# Editing a minibinder against a TetR/AcrR family regulator

The target is a TetR/AcrR family transcriptional regulator from a Saprospiraceae bacterium.

Target sequence: MKTVSTISKKQFIINTAADLFKEKGYSGTSIRDLASKVGLEPSSIYSHIKSKEELLSEICLGCAQQFTDGMDEIYVLKISVRKKIKALIGLHLDMAFTYPASVTVFNDEWRHLHEPVLSDFILMRKDYEKKFKRILMEGNNEGKFNFSNPEIVFNIIIKSLSWSYEAVKKYKREDLESELSDFILNALNK

Starting binder: MPRLNRRQRRVIRKRARKFVRRIRRLIRSLRRASPGERRGIFRAIAAEARFFFRRARRLLELLR

The two are predicted to dock like this:
């Protein structure tokens, strides 16, 4: 009973924290603010969480794991590199439209992470980037893409995809996905 | 619907297990939630469902 109730309230607290961190920034959010928002006394919130740092860790690593899972599902498929890039664009948009607060915190506040979580997060990010760049390079080697510098091209693509967490308030998912897919894939064409 | 190959079944099963686990936790918490918590929990359930079904649909289309 305690375990089930504790787990469910912790997840609600995590989700609420993501909203507050997005709204006020990590540094600008107090535990008292969070307790008030979830309807708990400040002292009672600590029976569910250890610290503000734990909440940031749950948000950032949760997003990192979702991106890792999505990449791993796509990466191993026997499909064209163009289809993989389109699927990765879809992954980023699915995350942004479904978890906009969490993705915002994941992109903007991760530098506040403490060790060892910071190192774990960076390692997960590097692994994701390596796989993304490998798909780009495979496309170039196969003659499906035409670019000179994979590092620069990757950074252009990832920055355009990272912008989507701001764009979800303004544009329809279908329109944003179509425009980003067309823009990115046409830029990669030979 | 229907004719998933072995790879499709493996990928979807893995994703479905994570989804079911998350949803069960959220539904259990709903029984003891205050009115304020209840809205947040319903929102979380809806988000998990939208994400799962959209991701599953994309994967099935890719594995066609």
């Amino acid at each position: 009973m305690k375990t089930v109730s504790t787990i469910s309230k912790k997840q609600f607290i995590i989700n609420t924290a993501a909203d507050l961190f997005k709204e006020k920034g990590y540094s600008g959010t107090s535990i008292r603010d969070l307790a008030s928002k979830v309807g708990l006394e400040p002292s009672s919130i600590y029976s569910h969480i250890k610290s503000k740092e734990e909440l940031l860790s749950e948000i950032c690593l949760g997003c990192a794991q979702q991106f890792t899972d999505g990449m791993d599902e796509i990466y191993v498929l026997k499909i064209s590199v163009r289809k993989k890039i389109k699927a990765l664009i879809g992954l980023h948009l699915d995350m942004a439209f479904t978890y906009p607060a969490s993705v915002t915190v994941f992109n903007d506040e991760w530098r506040h992470l403490h060790e060892p979580v910071l190192s774990d997060f960076i390692l997960m990010r590097k692994d994701y980037e390596k796989k993304f760049k490998r798909i780009l390079m495979e496309g170039n080697n196969e003659g499906k893409f035409n670019f000179s510098n994979p590092e620069i091209v990757f950074n252009i693509i990832i920055k355009s995809l990272s912008w989507s967490y701001e764009a979800v308030k303004k544009y329809k998912r279908e329109d944003l996905e179509s425009e980003l897919s067309d823009f990115i894939l046409n830029a990669l064409n030979k | 619907m229907p004719r998933l190959n072995r790879r499709q079944r493996r990928v979807i099963r893995k994703r479905a297990r994570k989804f079911v686990r998350r949803i069960r936790r959220l539904i259990r918490s709903l029984r003891r939630a205050s009115p304020g918590e209840r809205r947040g929990i319903f929102r979380a359930i809806a988000a998990e469902a939208r994400f799962f079904f959209r991701r599953a649909r994309r994967l099935l289309e890719l594995l066609r």

Every structure and outcome here is a computed prediction, and none comes from a binding measurement.

## 1. R54→K + L62→V

On the binder's second helix, R54 lies against target D94 and R173, while L62 nestles among target L77, I79 and A87. The candidate ranks lower than the starting design, which remains the parent for further edits. No reliable pose emerges. Valine may be too short for that hydrophobic patch, but the two edits cannot be separated.

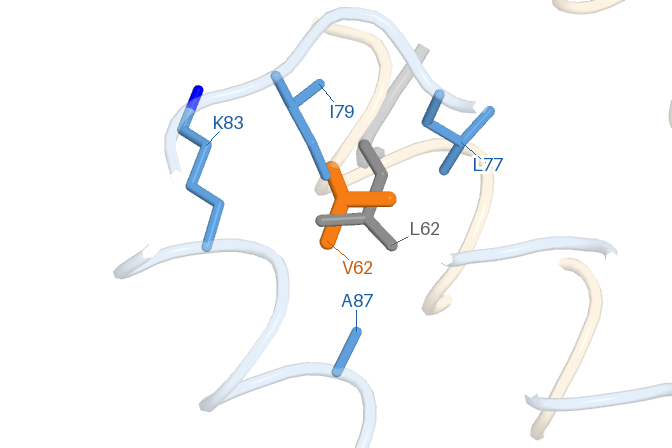
L62→V near target L77, I79 and A87, with the old side chain gray, the new one orange and target residues blue. Only one of the repeated predictions is pictured each time, with dashes for its possible hydrogen bonds; a bond that most other predictions lack is treated as absent in the text.

## 2. R58→I + L62→I

Binder R58 touches target G90 and forms salt bridges with D94 and E177; binder L62 occupies the hydrophobic patch. The predicted effect is negative, and the parent stays. The pose is again uncertain, though losing the charge that pairs with those acids is a plausible cost.

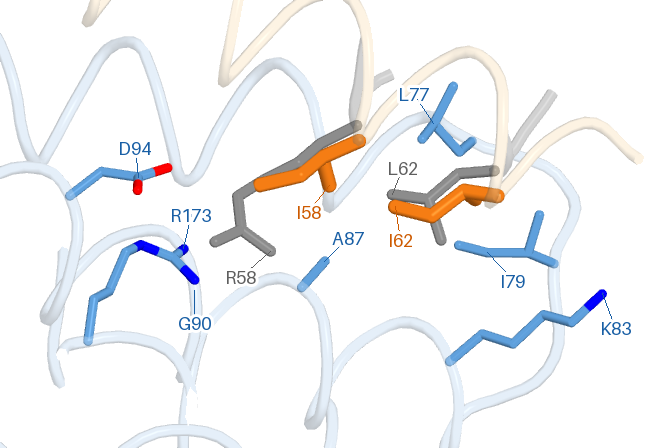
R58→I + L62→I beside target L77, I79, A87, G90 and D94.

## 3. G40→S

G40, on the binder's second helix, only grazes target F12. Serine outperforms it in silico, making this candidate the parent. S40 rests against the F12 ring, and the binder's first helix gains contacts with target E73, V76 and L77, although binder L63 leaves L77. A small side chain probably fills space that glycine leaves empty, and may also steady the helix.

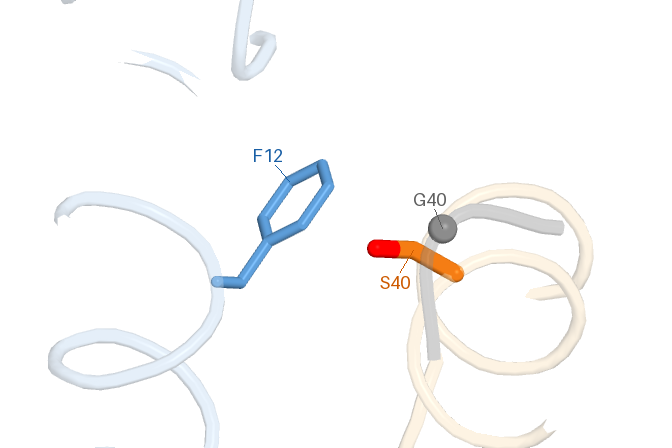
G40→S next to target F12.

## 4. K18→R + A49→T

Binder K18, on the first helix, forms a salt bridge with target D69; binder A49 has no lasting target contact. The pair is expected to help, and both edits carry forward. R18 keeps the bridge and adds packing against target Q65 and D69, while T49 stays off the interface. Arginine's broader tip is the likelier contributor, though neither edit is tested alone.

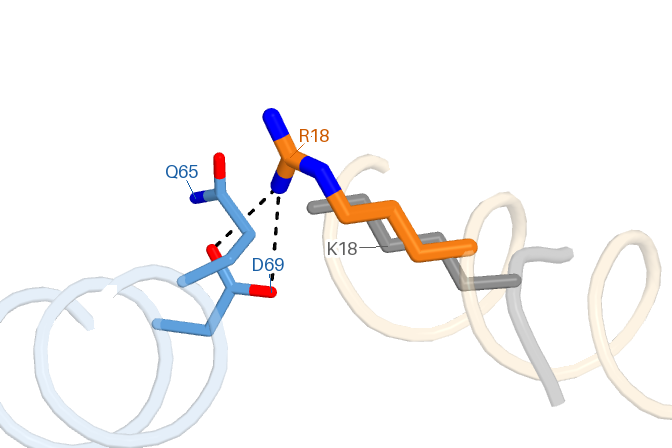
K18→R with target Q65 and D69.

## 5. R15→H

R15, on the binder's first helix, lies across target D69 and E73 and forms a salt bridge with the latter. This candidate ranks far lower and is dropped. H15 offers only a hydrogen bond to E73, and binder Q8 and V11 lose their holds on target V76 and D72. In this parent, the shorter, mostly neutral histidine seems to unsettle that stretch of helix.

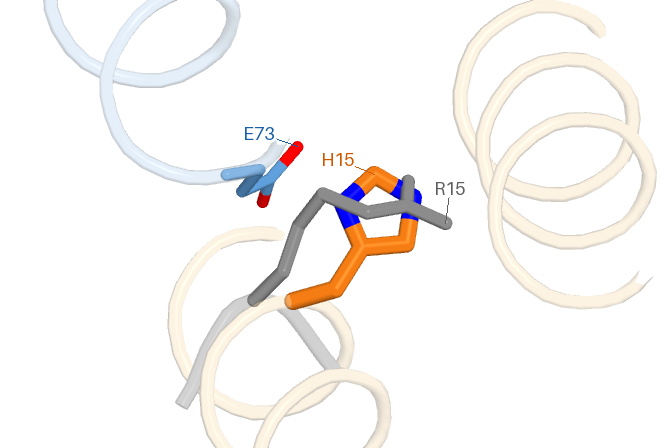
R15→H near target E73, with the old binder laid onto the new pose.

## 6. L26→V

Farther along the first helix, binder L26 leans on target Q11. The edit is predicted to diminish binding, so leucine stays. V26 makes no consistent target contact, suggesting that it cannot span the gap. The distant salt bridge from binder R58 to target E177 also disappears.

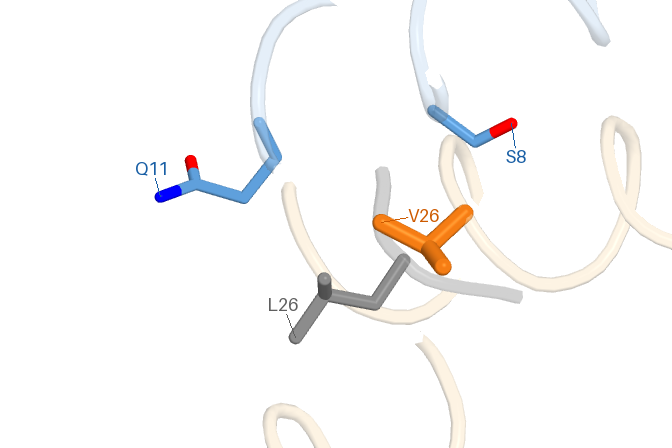
L26→V beside target S8 and Q11.

## 7. A47→N + F51→H

On the second helix, binder A47 brushes target T98, while F51 sits amid target Q66, D94, M95, T98 and Y99. The candidate underperforms badly in silico and is set aside. N47 hardly engages, and H51 keeps the old neighbors except Q66. The contacts change little for so large a drop; perhaps the site prefers a nonpolar ring.

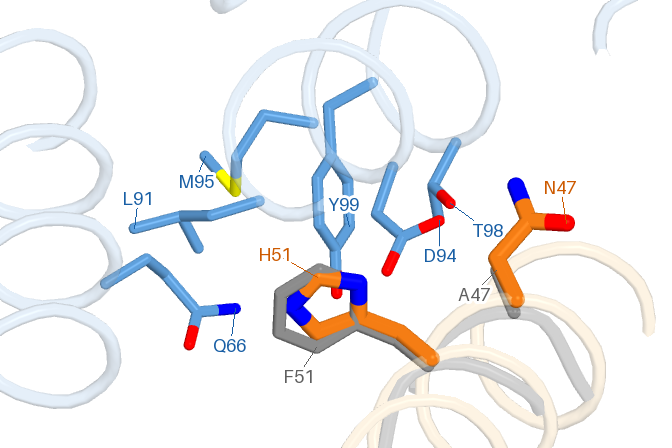
A47→N + F51→H among target Q66, D94, M95, T98 and Y99.

## 8. R18→D + F51→E

Binder R18 pairs with target D69, and binder F51 fills the site around target M95 and Y99. The predicted effect is strongly negative, leaving the parent unchanged. With no trustworthy pose, only chemistry offers a reason: the new acids would face target D69 and D94, inviting repulsion, and the aromatic ring is gone.

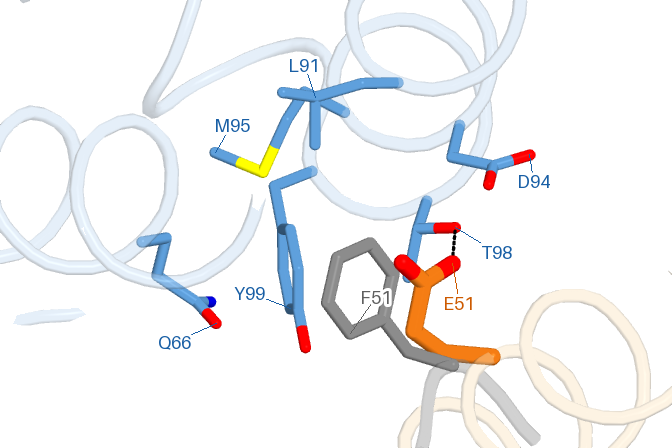
F51→E with target Q66, L91, D94, M95, T98 and Y99.

## 9. E48→D + L59→V

Binder E48 lies against target Y99 and hydrogen-bonds to it; binder L59 touches target L77. This candidate ranks higher and becomes the parent. D48 keeps the hydrogen bond without the packing, and V59 still reaches L77. The contacts do not explain the gain.

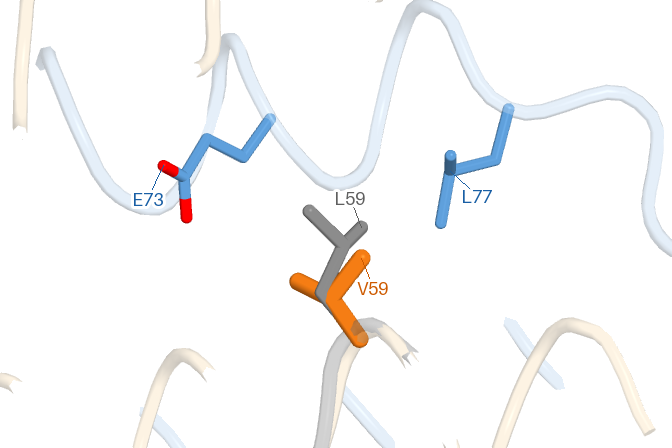
L59→V near target E73 and L77.

## 10. S40→E + L62→W

Binder S40 rests on target F12, and binder L62 on target L77, I79 and A87. Together the edits are expected to hurt, and neither is kept. E40 still meets F12 but brings its negative charge near target D19. Binder W62 and V59 both lose L77, although L63 picks it up. Repulsion, the bulk of tryptophan or both could be responsible.

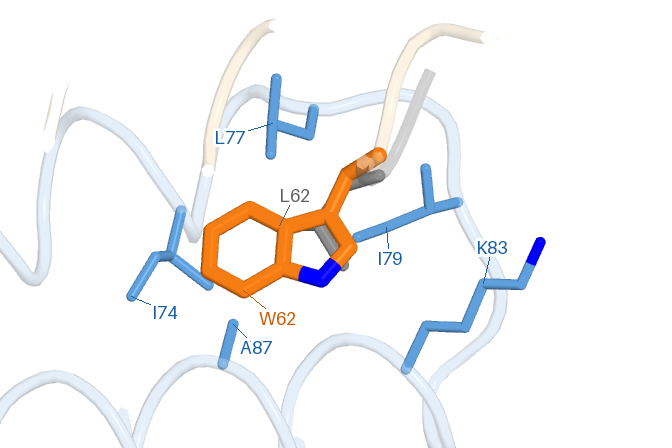
L62→W among target I74, L77, I79, K83 and A87.

## 11. R32→Q + F51→A

Binder R32 skims target S5, while binder F51 is surrounded by target side chains. A steep fall in rank follows, so the parent stands. Q32 remains peripheral, A51 reaches only target Y99, and binder R55 loses its salt bridge to target D94. Removing the ring is the likely cause, in line with the other candidates that replace F51.

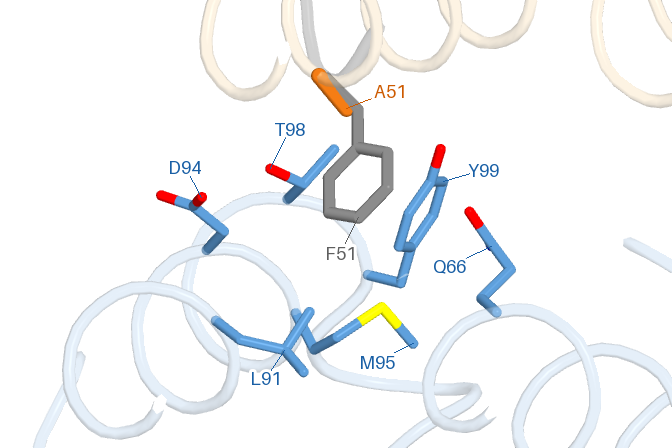
F51→A with target Q66, L91, D94, M95, T98 and Y99.

## 12. R55→L + V59→A

Binder R55 contacts target L91 and forms a salt bridge with D94; binder V59 touches target L77. The predicted effect is roughly neutral, and the parent is retained. L55 only grazes target G70, E73 and I74, and A59 scarcely reaches L77. New packing by binder F51 and R58 may offset the losses, and the R55 salt bridge appears dispensable.

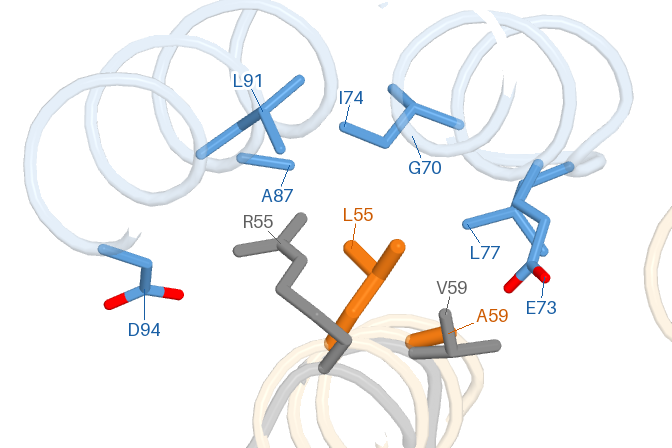
R55→L + V59→A near target G70, E73, I74, L77, L91 and D94.

## 13. A44→T + R55→F

Binder A44 is just within reach of target N15, and binder R55 engages target L91 and D94. This combination is predicted to boost binding and becomes the parent. T44 hydrogen-bonds to N15, while F55 settles against target G70, E73, I74 and L91. Neighboring binder F51 now meets L91 too. The ring seems to fill a space that leucine only skims, though the new hydrogen bond may share the credit.

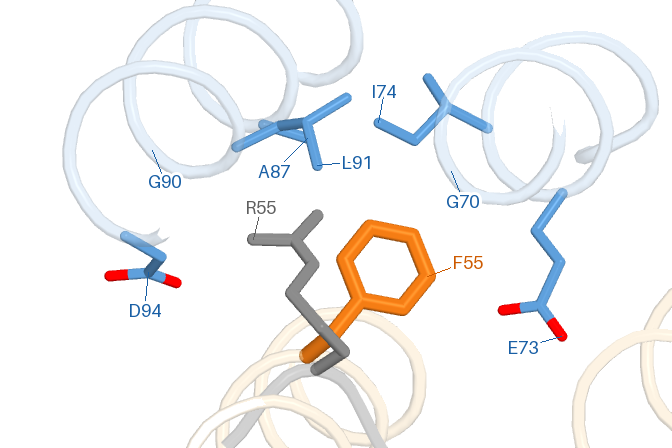
R55→F among target G70, E73, I74, L91 and D94.

## 14. R15→H + A47→L

Binder R15 bridges to target E73 and touches D69; binder A47 sits at the edge of target T98 and Y99. The candidate ranks about level with the parent and is not adopted. H15 hydrogen-bonds to E73 and this time stays packed against both acids, while L47 rests on T98. Leucine may compensate, or the edits adopted since candidate 5 may make histidine easier to accommodate.

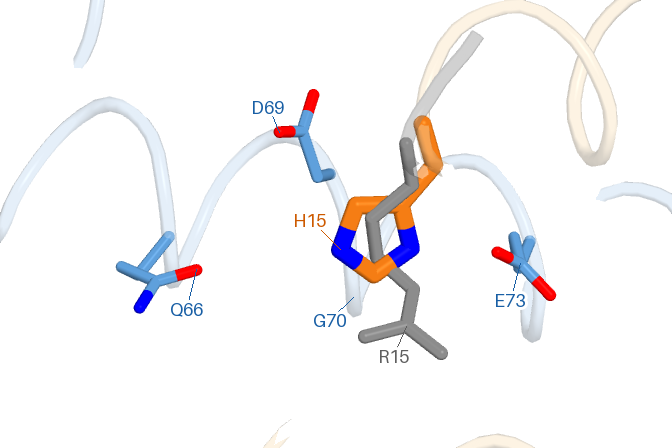
R15→H beside target Q66, D69, G70 and E73.

## 15. R18→G + S29→E

Binder R18 touches target Q65 and pairs with D69; binder S29 lies against target I7 and S8. Little changes in the ranking, and the parent stays. G18 loses its hold on the target, while E29 contacts target S8 and Q11 and hydrogen-bonds to the Q11 backbone. A gain at one position may cancel a loss at the other.

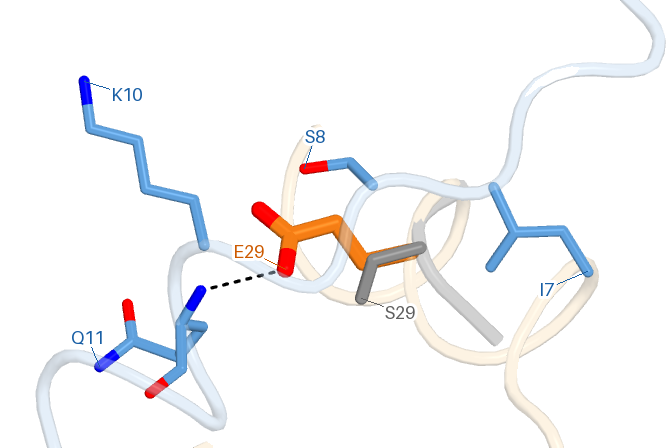
S29→E near target I7, S8, K10 and Q11.

## What the predictions favor

Candidate 13 is the best design and ranks far above the start. It carries K18→R + G40→S + A44→T + E48→D + A49→T + R55→F + L59→V.

Final binder: MPRLNRRQRRVIRKRARRFVRRIRRLIRSLRRASPGERRSIFRTIAADTRFFFRFARRVLELLR

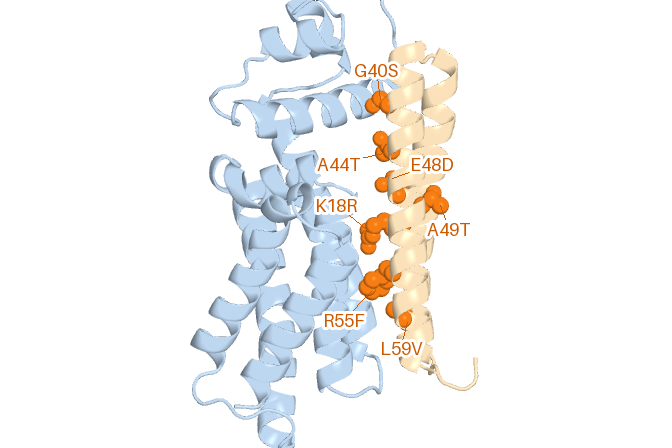
The final complex, with the target pale blue, the binder pale orange and side chains that differ from the start as orange spheres.

The predictions favor a hydrophobic stripe along the binder's second helix: phenylalanine at 51 against target M95 and Y99, another at 55 against I74 and L91, valine at 59 on L77, and leucine at 62 by I79 and A87. Small hydroxyl-bearing side chains at binder 40 and 44 suit target F12 and N15, with G40→S the only gain traced to a single edit. Binder 26 benefits from leucine's reach toward target Q11.

Around that stripe, binder arginines at 15, 18 and 58 complement target E73, D69, and D94 with E177, respectively. Those at 15 and 18 can be replaced at little predicted cost in some combinations.

The predictions discourage small or polar residues at binder 51, swapping L62 for valine, isoleucine or tryptophan, and placing acids near target D19, D69 or D94. Each of these cautions rests on paired edits, and the strongest is to keep F51.